The target was human ankyrin repeat domain-containing protein 22.

Target sequence: MGILYSEPICQAAYQNDFGQVWRWVKEDSSYANVQDGFNGDTPLICACRRGHVRIVSFLLRRNANVNLKNQKERTCLHYAVKKKFTFIDYLLIILLMPVLLIGYFLMVSKTKQNEALVRMLLDAGVEVNATDCYGCTALHYACEMKNQSLIPLLLEARADPTIKNKHGESSLDIARRLKFSQIELMLRKAL

Starting minibinder sequence: SQFLNAARRRVGLAGGSKEDRIKVLKEVFKEQKKAYKQEIKASAKDDDIVQDLKAELKEMKADYKAYLKELQ

Predicted starting complex, target first:
């Protein structure tokens, strides 16, 4: 289930089929930067939507352009920050809640995978302050989602908390509106 | 190379003394070396993929030595 792609490499990247992604790029390295006909996603964006770190790492090693934007003007960084636990992830965490150590460790492991993904993209030179069609940066979405673990990573990479989106709100404004005092403090210290 | 891009970015963000920049470079190298070794293990059944990864790791080690020399 999920998004249907017209480009086979994008579908493979979305479905976590590392072998097919490797074969397509080996055949013609330009496939690493192909943009899907339906939504403009690159294979890197597809992998970032689902958090497929192995495929992201491979595409980055093959010099995939991290700054290509899809039809919503979003880069892979926007999707890496916006990624939520899947429905199946929530079911596993909830079902393992009577066994607190297992459910807790699964949650921590998924959080650390998300941090590693974002760090890889930042190290590859993604434009940290790129805006999407709503004027939002990745930091806007991290603040909206109250993602305290990703915000320091973005600020380390010089994410600008003062960029205003098309609704006139900066990331700092969002933190104030939602009363996220710890996030507001992090953003103020970056100024 | 991807390693040099990551290393130069992280070293640049660190700023500070020569010793701090060298420390950051060594951390980046350790991280990426570990990642390559894990990927080689994960790809062990695919000889073509393993050979590509080993060639990439060799190139990364050469890039690391050259950049370390530059910082010293």
């Amino acid at each position: 289930m999920g998004i249907l792609y017209s480009e086979p490499i994008c579908q493979a990247a979305y479905q976590n089929d590392f072998g097919q992604v490797w074969r397509w790029v080996k055949e013609d390295s330009s496939y690493a930067n192909v943009q899907d006909g339906f939504n403009g996603d690159t294979p890197l964006i597809c992998a970032c939507r689902r958090g497929h770190v192995r495929i992201v790492s491979f595409l980055l090693r093959r010099n995939a352009n991290v700054n290509l934007k899809n039809q919503k003007e979003r880069t892979c960084l926007h999707y890496a920050v916006k990624k939520k636990f899947t429905f199946i992830d929530y079911l596993l965490i909830i079902l393992l809640m009577p066994v607190l150590l297992i459910g807790y460790f699964l949650m921590v492991s998924k959080t650390k995978q998300n941090e590693a993904l974002v760090r890889m993209l930042l190290d590859a030179g993604v434009e940290v302050n790129a805006t999407d069609c709503y004027g939002c940066t990745a930091l806007h979405y991290a603040c909206e989602m109250k993602n305290q673990s990703l915000i320091p990573l973005l600020l380390e990479a010089r994410a600008d908390p003062t960029i205003k989106n098309k609704h006139g709100e900066s990331s700092l404004d969002i933190a104030r509106r939602l009363k996220f005092s710890q996030i507001e403090l992090m953003l103020r210290k970056a100024l | 190379s991807q390693f040099l891009n990551a290393a130069r970015r992280r070293v640049g963000l660190a700023g500070g003394s020569k010793e701090d920049r060298i420390k950051v470079l060594k951390e980046v190298f350790k991280e990426q070396k570990k990642a390559y070794k894990q990927e080689i293990k994960a790809s062990a059944k695919d000889d073509d993929i393993v050979q590509d990864l080993k060639a990439e790791l060799k190139e990364m080690k050469a890039d690391y030595k050259a950049y370390l020399k530059e910082l010293q």

Every structure and outcome described here came from a model's prediction rather than from an experiment.

The affinity of the variant with binder mutations R10Y, L13H and L53D was predicted to sink below that of the starting design, which remained the running best. In helix 1, R10 had formed a salt bridge with target D123, and L13 had rested against target R158. In helix 3, L53 had only grazed target R61. The variant could not be placed reliably on the target. Losing the salt bridge or putting a charge in place of a helix leucine may have hurt, but the effects could not be separated.

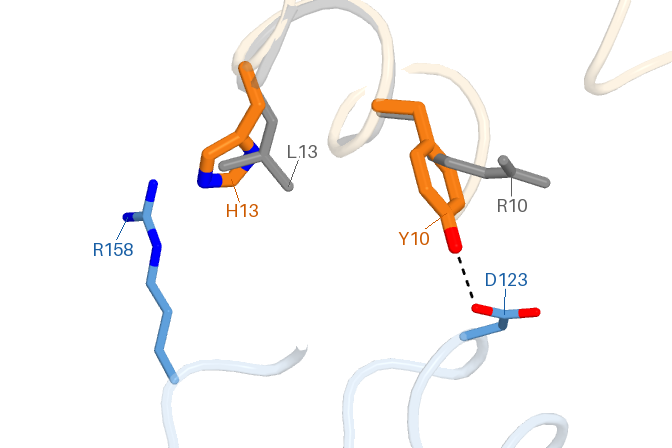
R10Y and L13H near target D123 and R158, with the old binder laid onto the new pose, old side chains in gray, new ones in orange and target residues in blue. Here and below, any dashes link polar atoms that lie close in one sampled model; the discussion ignores those that don't recur across predictions.

Together, R9Y and A42E left the modelled binder about as sticky toward the target as before. Tyrosine at position 9 in helix 1 kept the arginine's packing against target L122 and D123 but lost its hydrogen bond to the L122 backbone. In helix 2, E42 formed a salt bridge with target R54, which alanine had scarcely reached. Gain and loss may have cancelled, and neither mutation was kept.

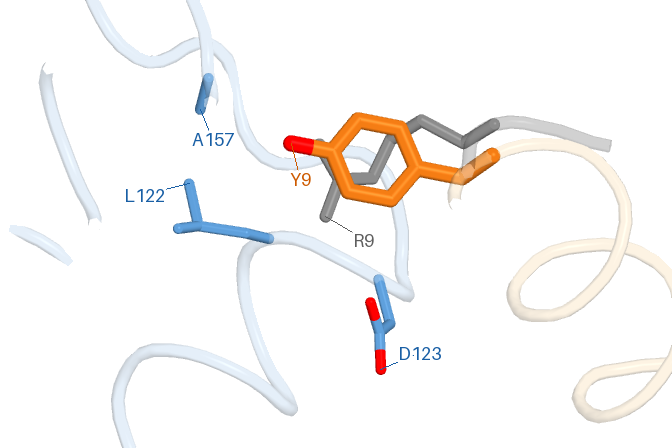
R9Y beside target L122, D123 and A157.

Carrying R9Y and F29Y, the binder was expected to bind like the running best. Y9 again lacked the backbone hydrogen bond, and here lay against target D123 alone. Position 29 in helix 2 made no lasting target contact with either ring, so the added hydroxyl had no evident partner across the interface. The starting design stayed in place.

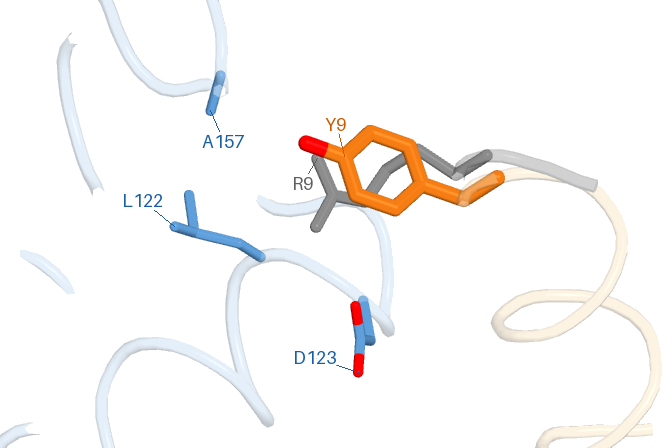
R9Y with target L122, D123 and A157.

Against the running best, Q2H with D48E gave stronger predicted binding. Near the start of helix 1, Q2 had touched target L60 and A124. H2 lay against target L60 and R61 and added a hydrogen bond to the L60 backbone, as suits a flat ring with polar nitrogens. In helix 3, E48 kept the aspartate's contact with target W22 while giving its charge a longer reach. Either could have helped, and both entered the new running best.

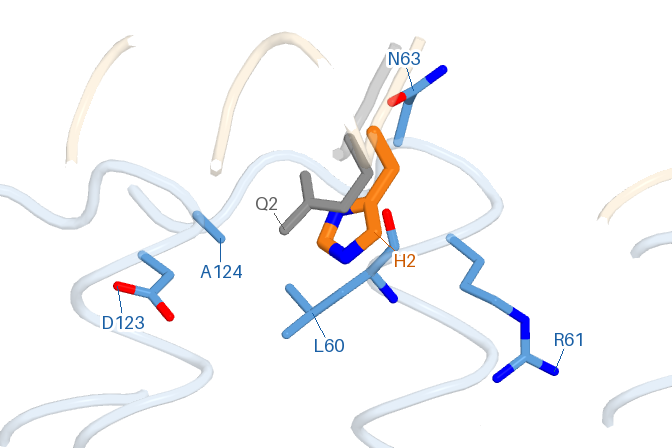
Q2H among target L60, R61, N63, D123 and A124.

The E39F and I49F variant's computed affinity fell far below the running best. E39 in helix 2 had formed a salt bridge with target R54, and I49 in helix 3 had nestled against target F18 and W22. No dependable bound arrangement emerged. Removing an acid from a basic patch and crowding the aromatic pair with a larger side chain were both plausible causes, and the variant was dropped.

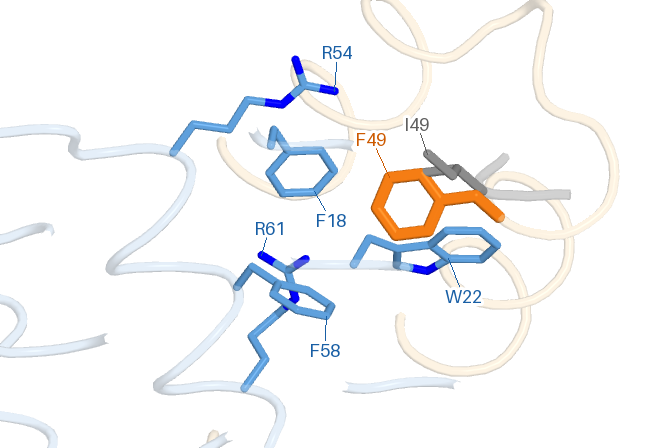
I49F with target F18, W22, R54, F58 and R61.

The pair Y36E and D52N rendered the binder less sticky in the prediction and was not retained. In helix 2, E36 traded the tyrosine's packing against target R61 for a salt bridge. In helix 3, D52 had paired with the charges of target K26 and R62, whereas neutral N52 only hydrogen-bonded to R62. The new bridge apparently did not repay the loss of the charge at 52, the ring at 36, or both.

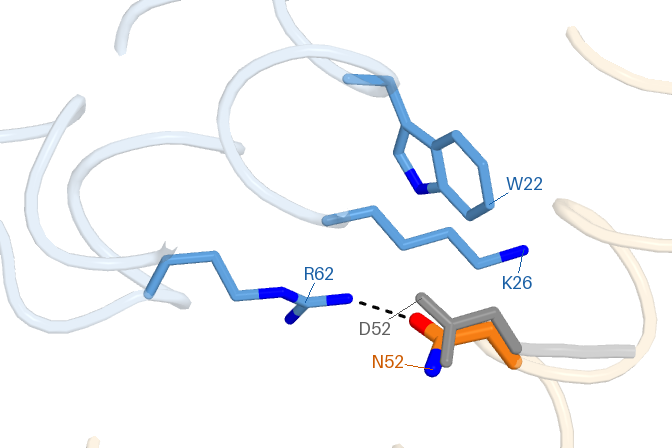
D52N near target W22, K26 and R62.

With H2M, L13A and Y36L, the binder was predicted to bind much like the running best. M2 still lay against target L60 and R61, but its side chain could not donate the histidine's hydrogen bond. A13 no longer reached target R158, while L36 preserved the contact with target R61. Hydrogen bonds gained elsewhere, from R9 to the target D123 backbone and from D52 to target W22, may have compensated. The running best was unchanged.

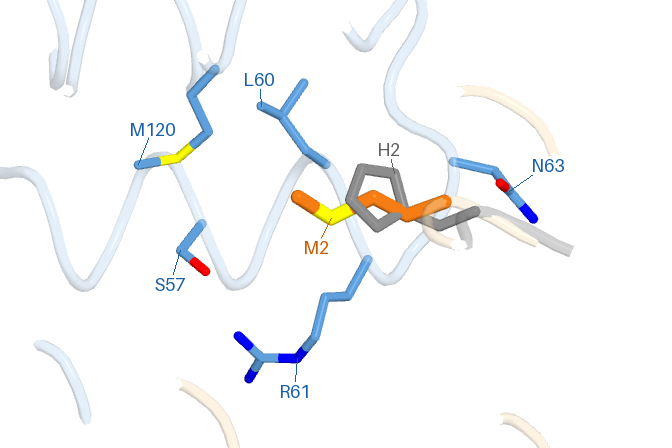
H2M among target S57, L60, R61, N63 and M120.

Compared with the running best, R9Q, A42E and E56D together were about equivalent in modelled binding. R9, which by now lay against target A124 and G125, gave way to a glutamine that hydrogen-bonded to the target L122 backbone. E42 again paired with target R54. In helix 3, however, the shorter D56 kept the salt bridge to target R62 but not R61, and H2 lost its hydrogen bond to the target backbone. The exchange seemed even, and the variant was set aside.

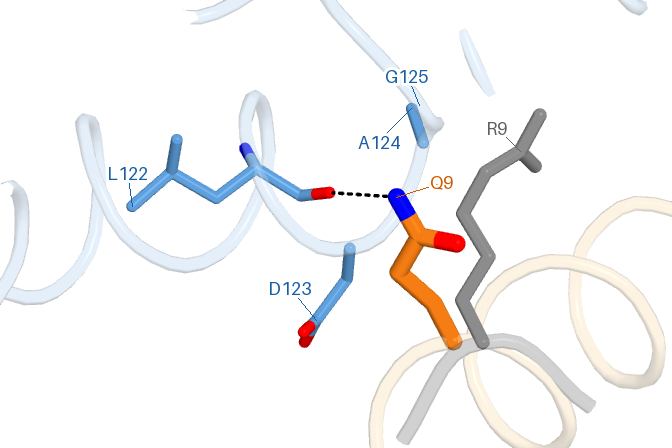
R9Q beside target L122, D123, A124 and G125.

The predicted affinity of the E39I, S43I and I49M variant sank far below the running best. Isoleucine could supply neither the salt bridge of E39 nor the hydrogen bond of S43, both made from helix 2 to target R54. Methionine replaced the branched I49 beside target F18 and W22 with a flexible chain. Without a trustworthy model of the complex, the cause remained uncertain, although both large setbacks so far had altered positions 39 and 49. These mutations were discarded.

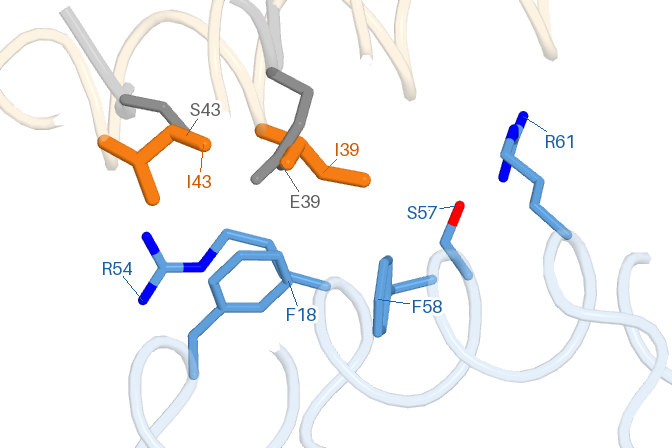
E39I and S43I with target F18, R54, S57, F58 and R61.

Combining R9Y with Y36L made the modelled binder stickier toward the target, and both were carried forward. Y9 lay against target D123, where arginine had touched target A124 and G125, and L36 took over the tyrosine's packing against target R61. D52 also gained a hydrogen bond to target W22, while A6 and L13 lost contacts. Each mutation had appeared earlier in variants that merely held level, so the benefit probably depended on context. The contacts did not clearly explain it.

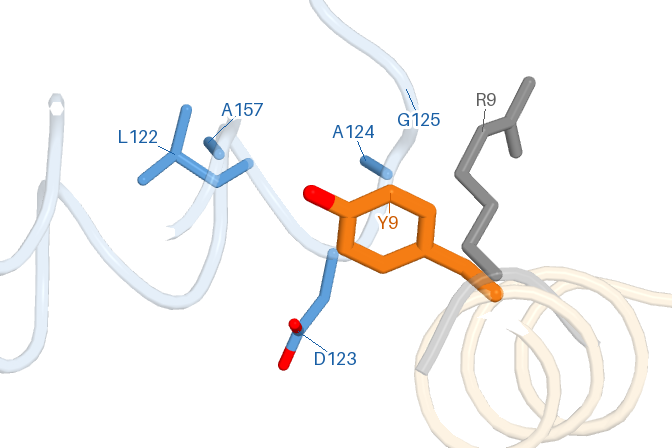
R9Y among target L122, D123, A124, G125 and A157.

Carrying N5R, L25A and D47Q, the binder was expected to bind better than the running best, which it replaced. In helix 1, N5 had only brushed target N63 and D123, whereas the longer R5 settled against target A124. Neighboring A6 regained its contact with target D123. Position 25 in helix 2 and position 47 in helix 3 had no persistent target contact before or after. R5 offered the most direct explanation, but indirect effects on helix packing or charge could not be excluded.

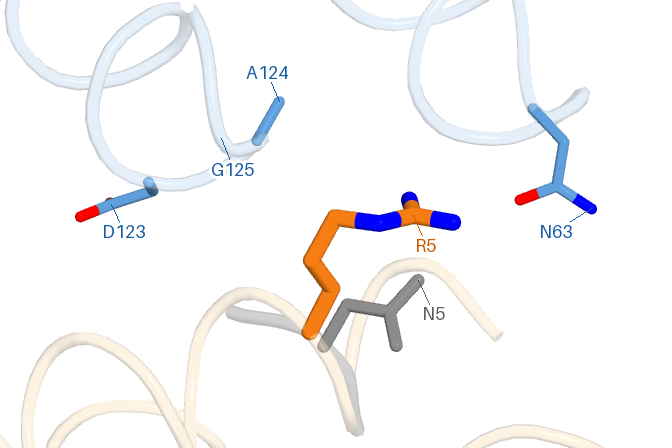
N5R near target N63, D123, A124 and G125.

Set against the running best, E56D alone gave stronger computed binding and was kept. Like the glutamate, D56 lay against target R61 and formed salt bridges with target R61 and R62. The differences lay elsewhere. E39 moved its salt bridge from target R54 to R61 and hydrogen-bonded to target S57, D46 in a binder loop paired with target R23, and L36 lost contact with target R61. The shorter acid may have let the charged network settle differently, although it had brought no net gain in the earlier combination, where it bridged only to target R62.

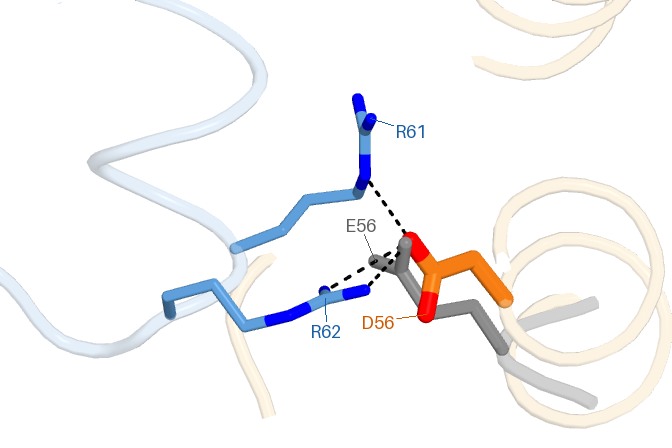
E56D facing target R61 and R62.

The E39Q and Q47K variant's affinity was predicted to stay level with the running best. Neutral Q39 gave up the hydrogen bond to target S57 and the salt bridge to target R61, but stayed against target R54 and reached target F18. K47, like the glutamine before it, found no regular partner on the target. Neither mutation was adopted.

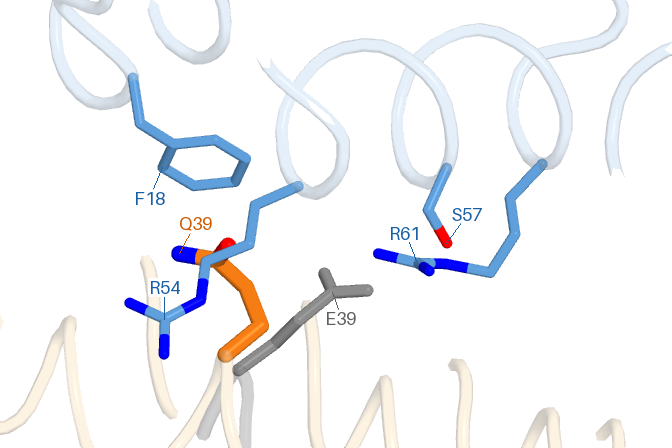
E39Q with target F18, R54, S57 and R61.

On its own, E39Q left the binder about as sticky in the prediction and was not kept. Q39 again lay against target F18 and R54. Once more, L53 replaced I49 in contact with target F18, and S43 lost its hydrogen bond to target R54. The charge at position 39 therefore appeared dispensable in this background when a polar side chain of similar size remained, so charge loss alone might not explain the earlier setbacks involving this position.

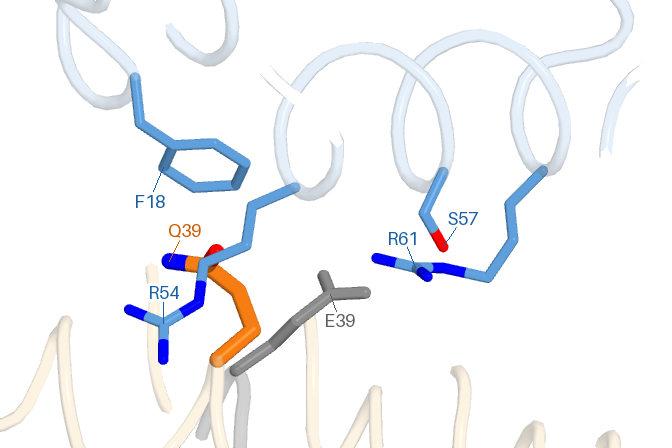
E39Q beside target F18, R54, S57 and R61.

The overall best design carried Q2H, N5R, R9Y, L25A, Y36L, D47Q, D48E and E56D. It was predicted to bind far better than the start, with a confidently modelled interface.

Final sequence: SHFLRAARYRVGLAGGSKEDRIKVAKEVFKEQKKALKQEIKASAKDQEIVQDLKADLKEMKADYKAYLKELQ

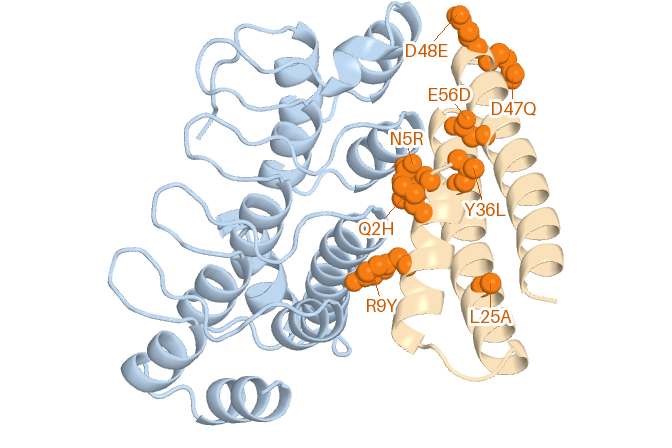
The whole final complex, with the target in pale blue, the binder in pale orange and side chains that differ from the start as orange spheres.

Along binder helix 1, the predictions favored side chains able to combine packing with polar contacts. In the final model, H2 lay against target L60 and R61, R5 hydrogen-bonded to target N63 and the L60 backbone, Y9 covered target L122 and D123, and R10 paired with target D123. Most of these choices were tested only in combination.

Elsewhere, the predictions favored acids facing the target's arginines: D46 and E48 at target R23, D52 at target R62, and D56 at target R61 and R62. Aspartate over glutamate at 56 was the only gain traced to a single mutation. The favored design also kept I49 against target F18 and W22 and a small polar S43 at target R54, with either glutamate or glutamine tolerated at 39. The predictions disfavored combinations that made position 39 hydrophobic while replacing I49, that neutralized D52 while making position 36 acidic, or that replaced R10 and L13 while putting a charge at 53.